The target is acetyl-CoA carboxylase from Lacticaseibacillus, or possibly one domain of it: MDKIELSKYSQVIYARAQELFTKHRNTRYWLTVVNERYDQQFNFFFNIVPRGQRHKSIPLHTLERYSLPLLERTVAELRSVLPVTYEFVGFTGMTWPESGRVIQYRREFDE

The starting design is an 88-residue minibinder: MSYELDFIDPLDELSEEEKERLIEVLIEKAREEAKKVSPGEILFFRFFAELPRGPVEVFVVPRSGYLSAFVNVGGKEYEAEVIAKEEQ

This is the structural model for those sequences.
């Protein structure tokens, strides 16, 4: 049951990201997952930075089921079909429940 | 219009002066980024605020009608909403 719901969430995120991930040369693409504790939800954003142009961040989906195991499965599925860098914001000090790895991938601060 | 940061967990490692400076820098950066935003784009940015204690990393994320800020101090991330203060 949860596996089917996880697949549906990944499908929505992937479908929206696919339209944006045009794989142009000289363009950086990455995905950001934000842990919104106020609203108890995870927000997914797709980032696009063509060389010499400003950073553009586009909302993909909000995962309103506030479950870290569900998020871990969703991210794992997305990594298999969307090979970009994944950044996690708002997860400092947390670990993935299944893998046990520390959640700390976020982009270095760009001044 | 003036603004403040409404933290979920209290950020006691910064003085009130430092918190006031932090929101001042945040708003300045948000206004700069807003000039670059086209219709349909998201205001999403990261910066370091230079405070007396040293640089403090801030990551600003858009929400429906609000900005969320993630402030990194002492190895911990503090989440806040950017809210307007009523003017007197």
């Amino acid at each position: 049951m949860d596996k089917i719901e996880l697949s549906k969430y990944s499908q929505v995120i992937y479908a929206r990201a696919q339209e944006l991930f045009t794989k142009h040369r000289n363009t950086r693409y990455w995905l950001t997952v934000v842990n919104e504790r106020y609203d108890q939800q995870f927000n997914f954003f797709f980032n696009i930075v063509p060389r010499g142009q400003r950073h553009k961040s586009i909302p993909l989906h909000t995962l309103e089921r506030y479950s870290l195991p569900l998020l871990e499965r969703t991210v794992a599925e997305l990594r298999s079909v969307l090979p970009v860098t994944y950044e996690f914001v708002g997860f400092t000090g947390m670990t993935w429940p299944e893998s046990g790895r520390v959640i700390q991938y976020r982009r270095e601060f760009d001044e | 219009m003036s603004y403040e940061l409404d933290f979920i967990d209290p950020l006691d490692e910064l003085s009130e002066e430092e918190k006031e400076r932090l929101i001042e820098v945040l708003i300045e950066k948000a206004r700069e980024e807003a000039k670059k935003v086209s219709p349909g784009e998201i205001l999403f940015f990261r910066f370091f605020a230079e405070l007396p204690r040293g640089p403090v990393e801030v990551f600003v994320v858009p929400r429906s009608g609000y900005l969320s800020a993630f402030v990194n101090v002492g190895g911990k991330e503090y989440e806040a909403e950017v809210i307007a203060k009523e003017e007197q």

The site spans target strands carrying V34, E36, F45, S57 and V89, along with loops that include R37 to D39 and G90 to T92. Every structure here is predicted, and every change in binding is computed from those structures, not measured.

What happens when two binder glutamates turn hydrophobic, with E41W in a loop and E57L in strand 3? Computed binding goes down, so the start remains our working design. Neither version can be placed reliably on the target, leaving no contacts to explain the drop.

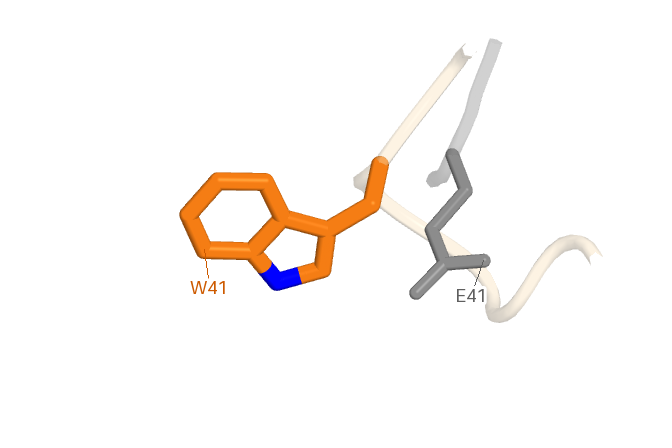
E41W is shown with the old binder overlaid on the new pose, old side chain gray and new orange; target residues, blue in close-ups, are too distant to draw. Only one of the repeated predictions is pictured each time, with dashes for its possible hydrogen bonds; some don't hold up in repeat predictions, and the text doesn't count them.

How about D9P in a loop, with P62T and R63A in strand 3? This variant is predicted to bind worse and is dropped. Its position is also uncertain, so the cause is unknown.

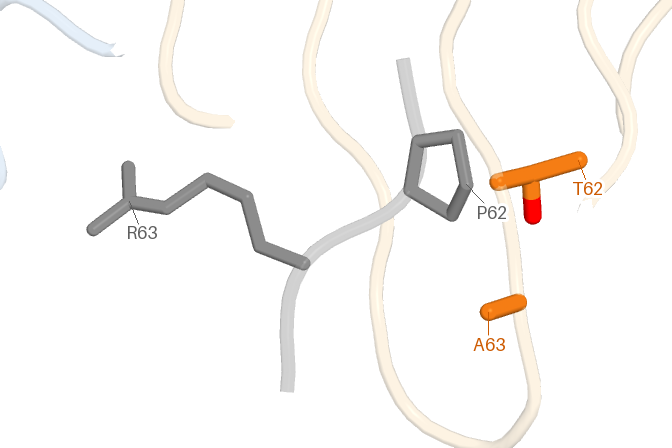
R63A and P62T are shown with the old binder overlaid on the new pose and no target residue nearby.

What do I8L in a loop and E81Q in strand 5 do? Computed binding goes up, and both enter the working design. The binder now takes a definite position, with L8 against target R37 and Y38, and Q81 also against Y38. Covering that aromatic ring may anchor it, though the credit cannot be divided.

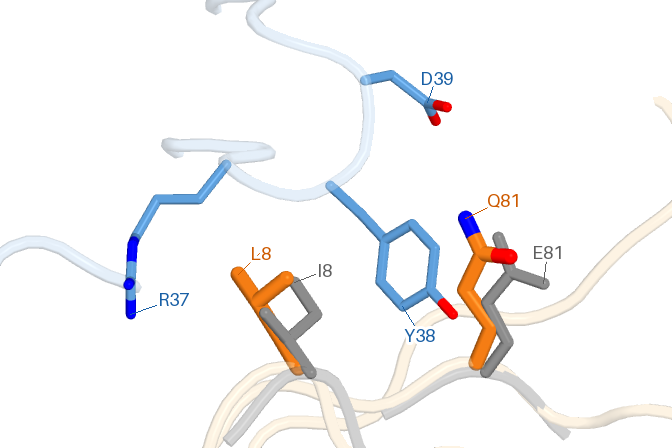
I8L and E81Q appear beside target R37, Y38 and D39.

Does Q81L change anything? Computed binding holds about level, and glutamine stays. Leucine rests on target Y38 as glutamine does, suggesting that this contact needs no amide. Elsewhere, binder R63 gains a salt bridge to target D39, while other polar contacts disappear.

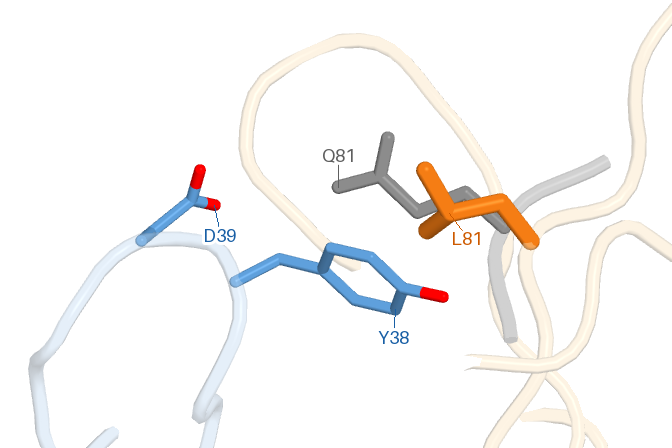
Q81L appears with target Y38 and D39.

What if F44A removes a ring from a binder loop? Predicted binding is about the same, so the mutation is not kept. Phenylalanine lies against target T32, H55 and S57, whereas alanine touches target F45 and makes a backbone-to-backbone hydrogen bond with S57. The new contacts seem to offset the lost ones.

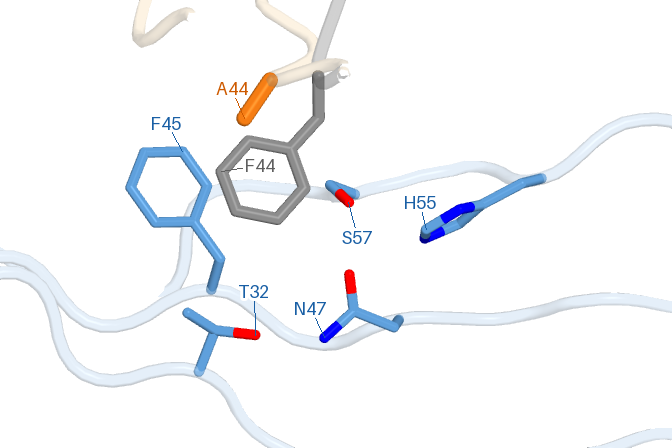
F44A is shown among target T32, F45, H55 and S57.

And F44S, together with S68N and N72R in strand 4? The design is predicted to bind better, and all three carry forward. S44 makes the contacts alanine makes, plus another hydrogen bond to target S57. N68 preserves a hydrogen bond to target E36. Where N72 only grazes target R106, the longer arginine hydrogen-bonds to target T92 and lies against Y105. Either the hydroxyl or the arginine could explain the gain, but this round isolates neither.

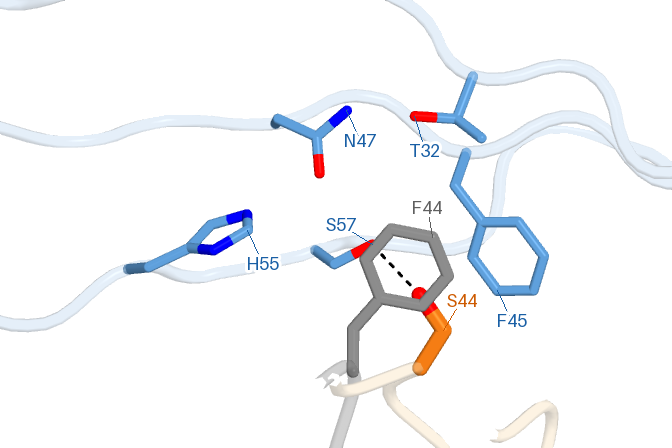
F44S is shown among target T32, F45, H55 and S57.

How does F59H fare in strand 3? Computed binding falls, and phenylalanine stays. F59 covers target T32, V34 and V89, while histidine retains only V89. A polar ring probably suits this largely hydrophobic patch less well.

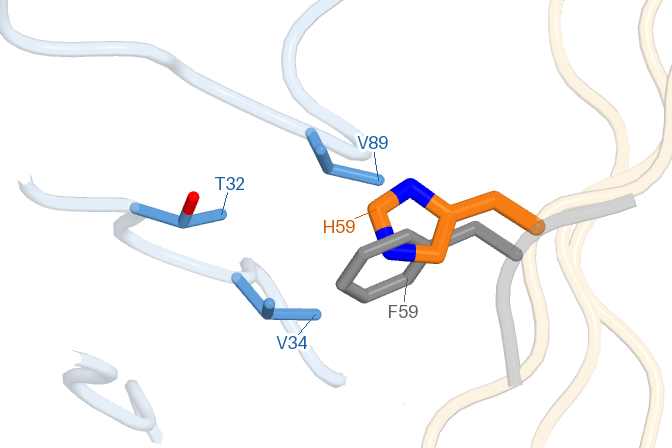
F59H appears with target T32, V34 and V89.

What comes of combining L43D, the reversion S44F and R72P? The variant is predicted to bind far worse and is discarded. It has no dependable placement, so the packing of L43 on target S57 and I58 is no longer seen, nor are the hydrogen bonds of S44 and R72. Aspartate puts charge at a packing position, and proline may disrupt strand 4, but the blame cannot be assigned.

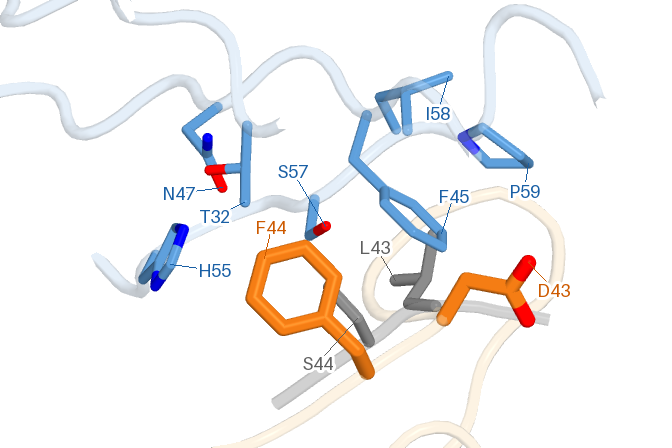
S44F and L43D are drawn with target F45, S57, I58 and P59.

What about R63G, R72P and E79Q, in strands 3, 4 and 5? Computed binding drops steeply, and the working design stands. Beforehand, R63 only brushes the target, R72 holds target T92 and Y105, and E79 lies along target E36 to Y38; afterward, the binder cannot be placed with confidence. Proline, which lacks the backbone NH used in strand pairing, is common to both collapses and is a reasonable suspect.

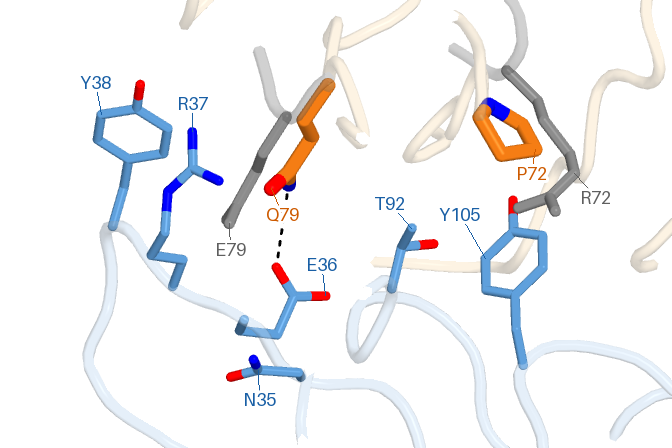
E79Q and R72P are drawn with target N35 to Y38, T92 and Y105.

Where do E33A in helix 1 and E79D take us? Predicted binding goes down, and neither is kept. Alanine gives up a salt bridge to target R54. The shorter aspartate still touches target R37 but loses glutamate's hydrogen bonds to the backbone of R37 and Y38, and its packing on E36 and Y38. Either mutation could be responsible.

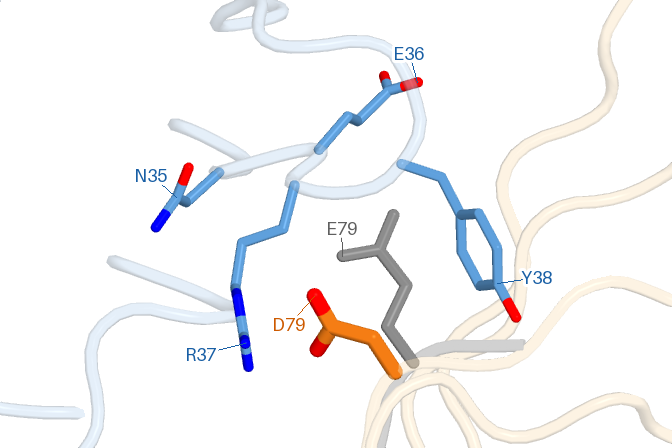
E79D appears beside target N35, E36, R37 and Y38.

What does E79Q do alone? Computed binding rises, and Q79 joins the working design. It still packs against target R37 and Y38, but now hydrogen-bonds to the backbone of N35 and R37. Glutamine keeps glutamate's reach, can donate as well as accept hydrogen bonds, and removes a negative charge near target E36, all plausible advantages. It is therefore unlikely to have caused the earlier collapse.

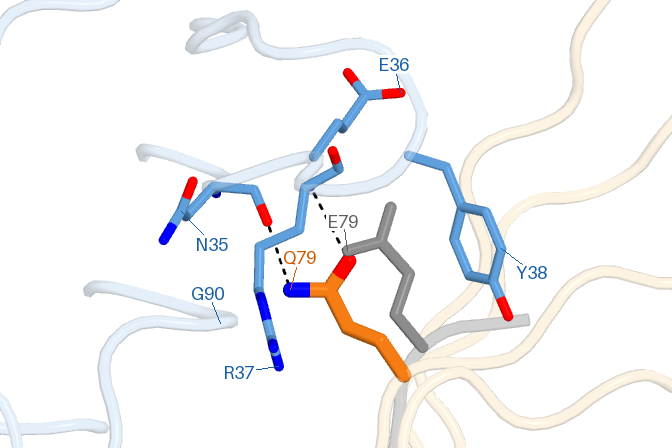
E79Q appears with target N35 to Y38 and G90.

What follows when two phenylalanines shrink, through F59L and, in strand 4, F70V? The design is predicted to bind better, and both are adopted. L59 keeps target V34 and V89 while releasing T32. V70 keeps only target V89, where the ring also reaches V34 to E36 and G90. Meanwhile binder R63 forms a salt bridge with target D39, and binder E77 bonds to the backbone of target T92. Smaller central side chains may let the surrounding polar groups settle closer.

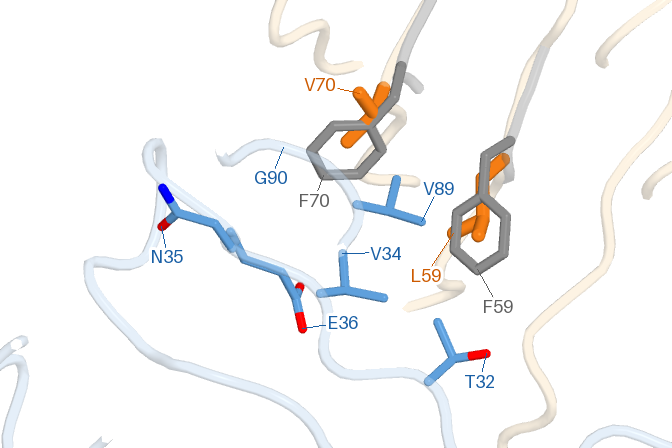
F70V and F59L are shown with target T32, V34, E36, V89 and G90.

How do D9E, S44Y and L59H behave together? Computed binding hardly moves, so the working design is unchanged. E9 preserves aspartate's salt bridge to target R37. Y44 trades serine's hydrogen bond for broader packing across target T32, V34, F45 and S57. H59 leaves target V34 but keeps V89, and both touches and hydrogen-bonds to Y105. Gains and losses appear to balance.

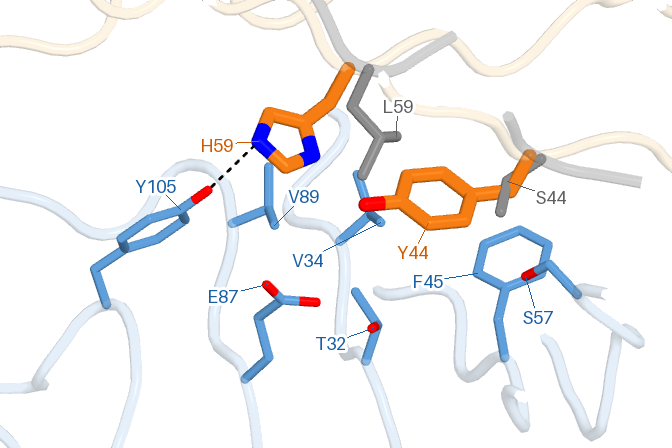
S44Y and L59H are shown with target V34, F45, S57, V89 and Y105.

And L59H by itself? Computed binding goes down, and leucine stays. Histidine again bonds to target Y105 and loses V34. As with F59H, the result suggests that hydrophobic cover across both target valines is worth keeping.

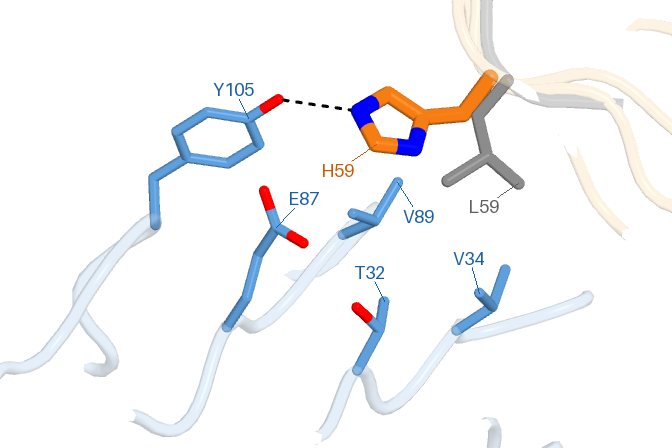
L59H appears with target V34, V89 and Y105.

What if L59H comes with R46P in strand 2 and G65E in a loop? This combination is predicted to bind worse and is set aside. Proline touches target H55 but forfeits arginine's salt bridge to target E87 and hydrogen bond to Y105. H59 again loses target V34, and position 65 makes no lasting contact either way. Since L59H lowers computed binding alone, the cost of proline is uncertain.

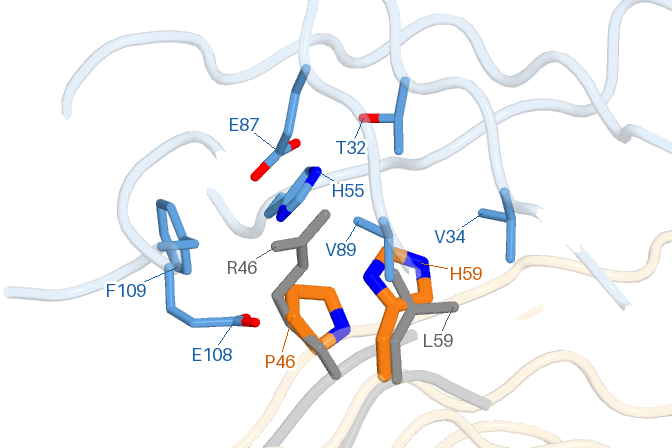
R46P and L59H are drawn with target V34, H55, E87 and V89.

What is the effect of L8P and I42E in loops, with E77D in strand 5? Computed binding falls sharply, and all three are rejected. P8 still rests on target R37 and Y38 but loses the backbone hydrogen bond to Y38. Position 42 merely skims target P59 in both versions. D77 keeps its hold on target G90 and a backbone bond to T92, but loses the bond to F91 and the packing on T92. Loosening the grip on two target loops at once may explain the size of the fall.

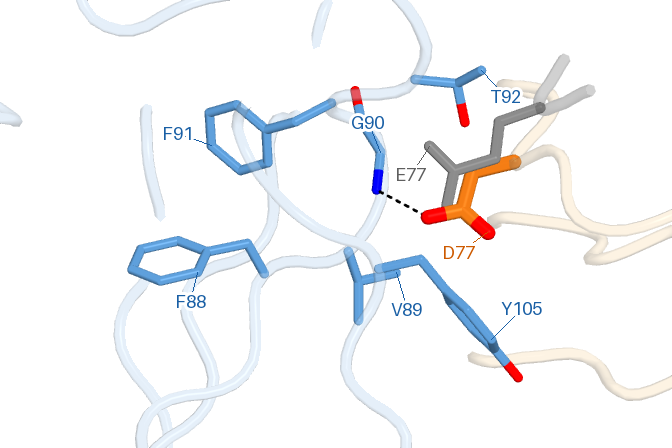
E77D appears with target G90, F91 and T92.

What do D9E and S44Y give with leucine still at 59? The pair is predicted to bind worse and is not adopted. The salt bridge to target R37 persists, while tyrosine exchanges the hydrogen bond to target S57 for bonds to T32 and N47 and wider packing. Binder K36 loses touch with target R54. These contacts do not clearly explain the decline. Notice that this pair and L59H each lower computed binding, yet together leave it level, so their effects do not simply add.

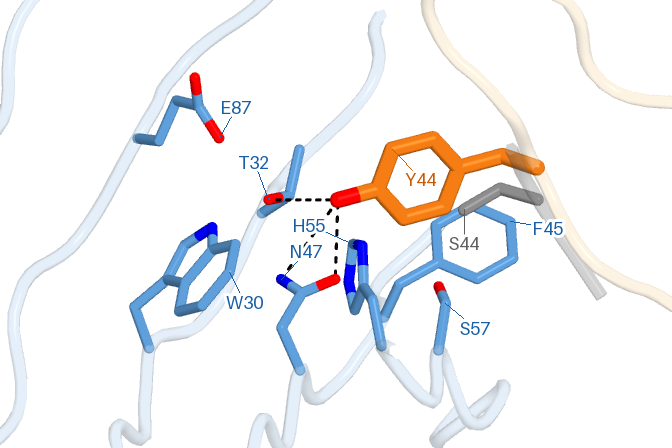
S44Y is shown among target T32, F45, N47 and S57.

The best design carries I8L, F44S, F59L, S68N, F70V, N72R, E79Q and E81Q. Its interface is modelled with confidence, and it is predicted to bind far better than the start: MSYELDFLDPLDELSEEEKERLIEVLIEKAREEAKKVSPGEILSFRFFAELPRGPVEVLVVPRSGYLNAVVRVGGKEYQAQVIAKEEQ

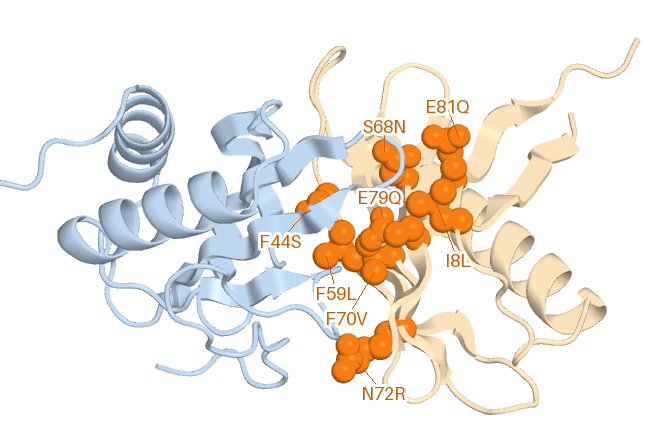
The whole final complex shows the target in pale blue and the binder in pale orange, with side chains that differ from the start as orange spheres.

So what does this target want from a binder? At the center, the predictions favor modest aliphatic side chains, with binder L59 over target V34 and V89, and binder V70 against V89. At the target's R37 to D39 loop, they favor packing from binder L8 and Q81, salt bridges from D9 and R63, and glutamine at 79 reaching the target backbone, the one gain traced to a single mutation.

Along target G90 to T92, they favor long polar side chains, binder E77 and R72. The preferred design also keeps a small hydroxyl at binder 44 for target S57, and arginine at 46 for target E87.

The predictions generally discourage histidine at binder 59. On the weaker evidence of combined mutations, they also discourage shortening 77 or 79 to aspartate, putting a negative charge at 43, and placing proline at 8, 46 or 72.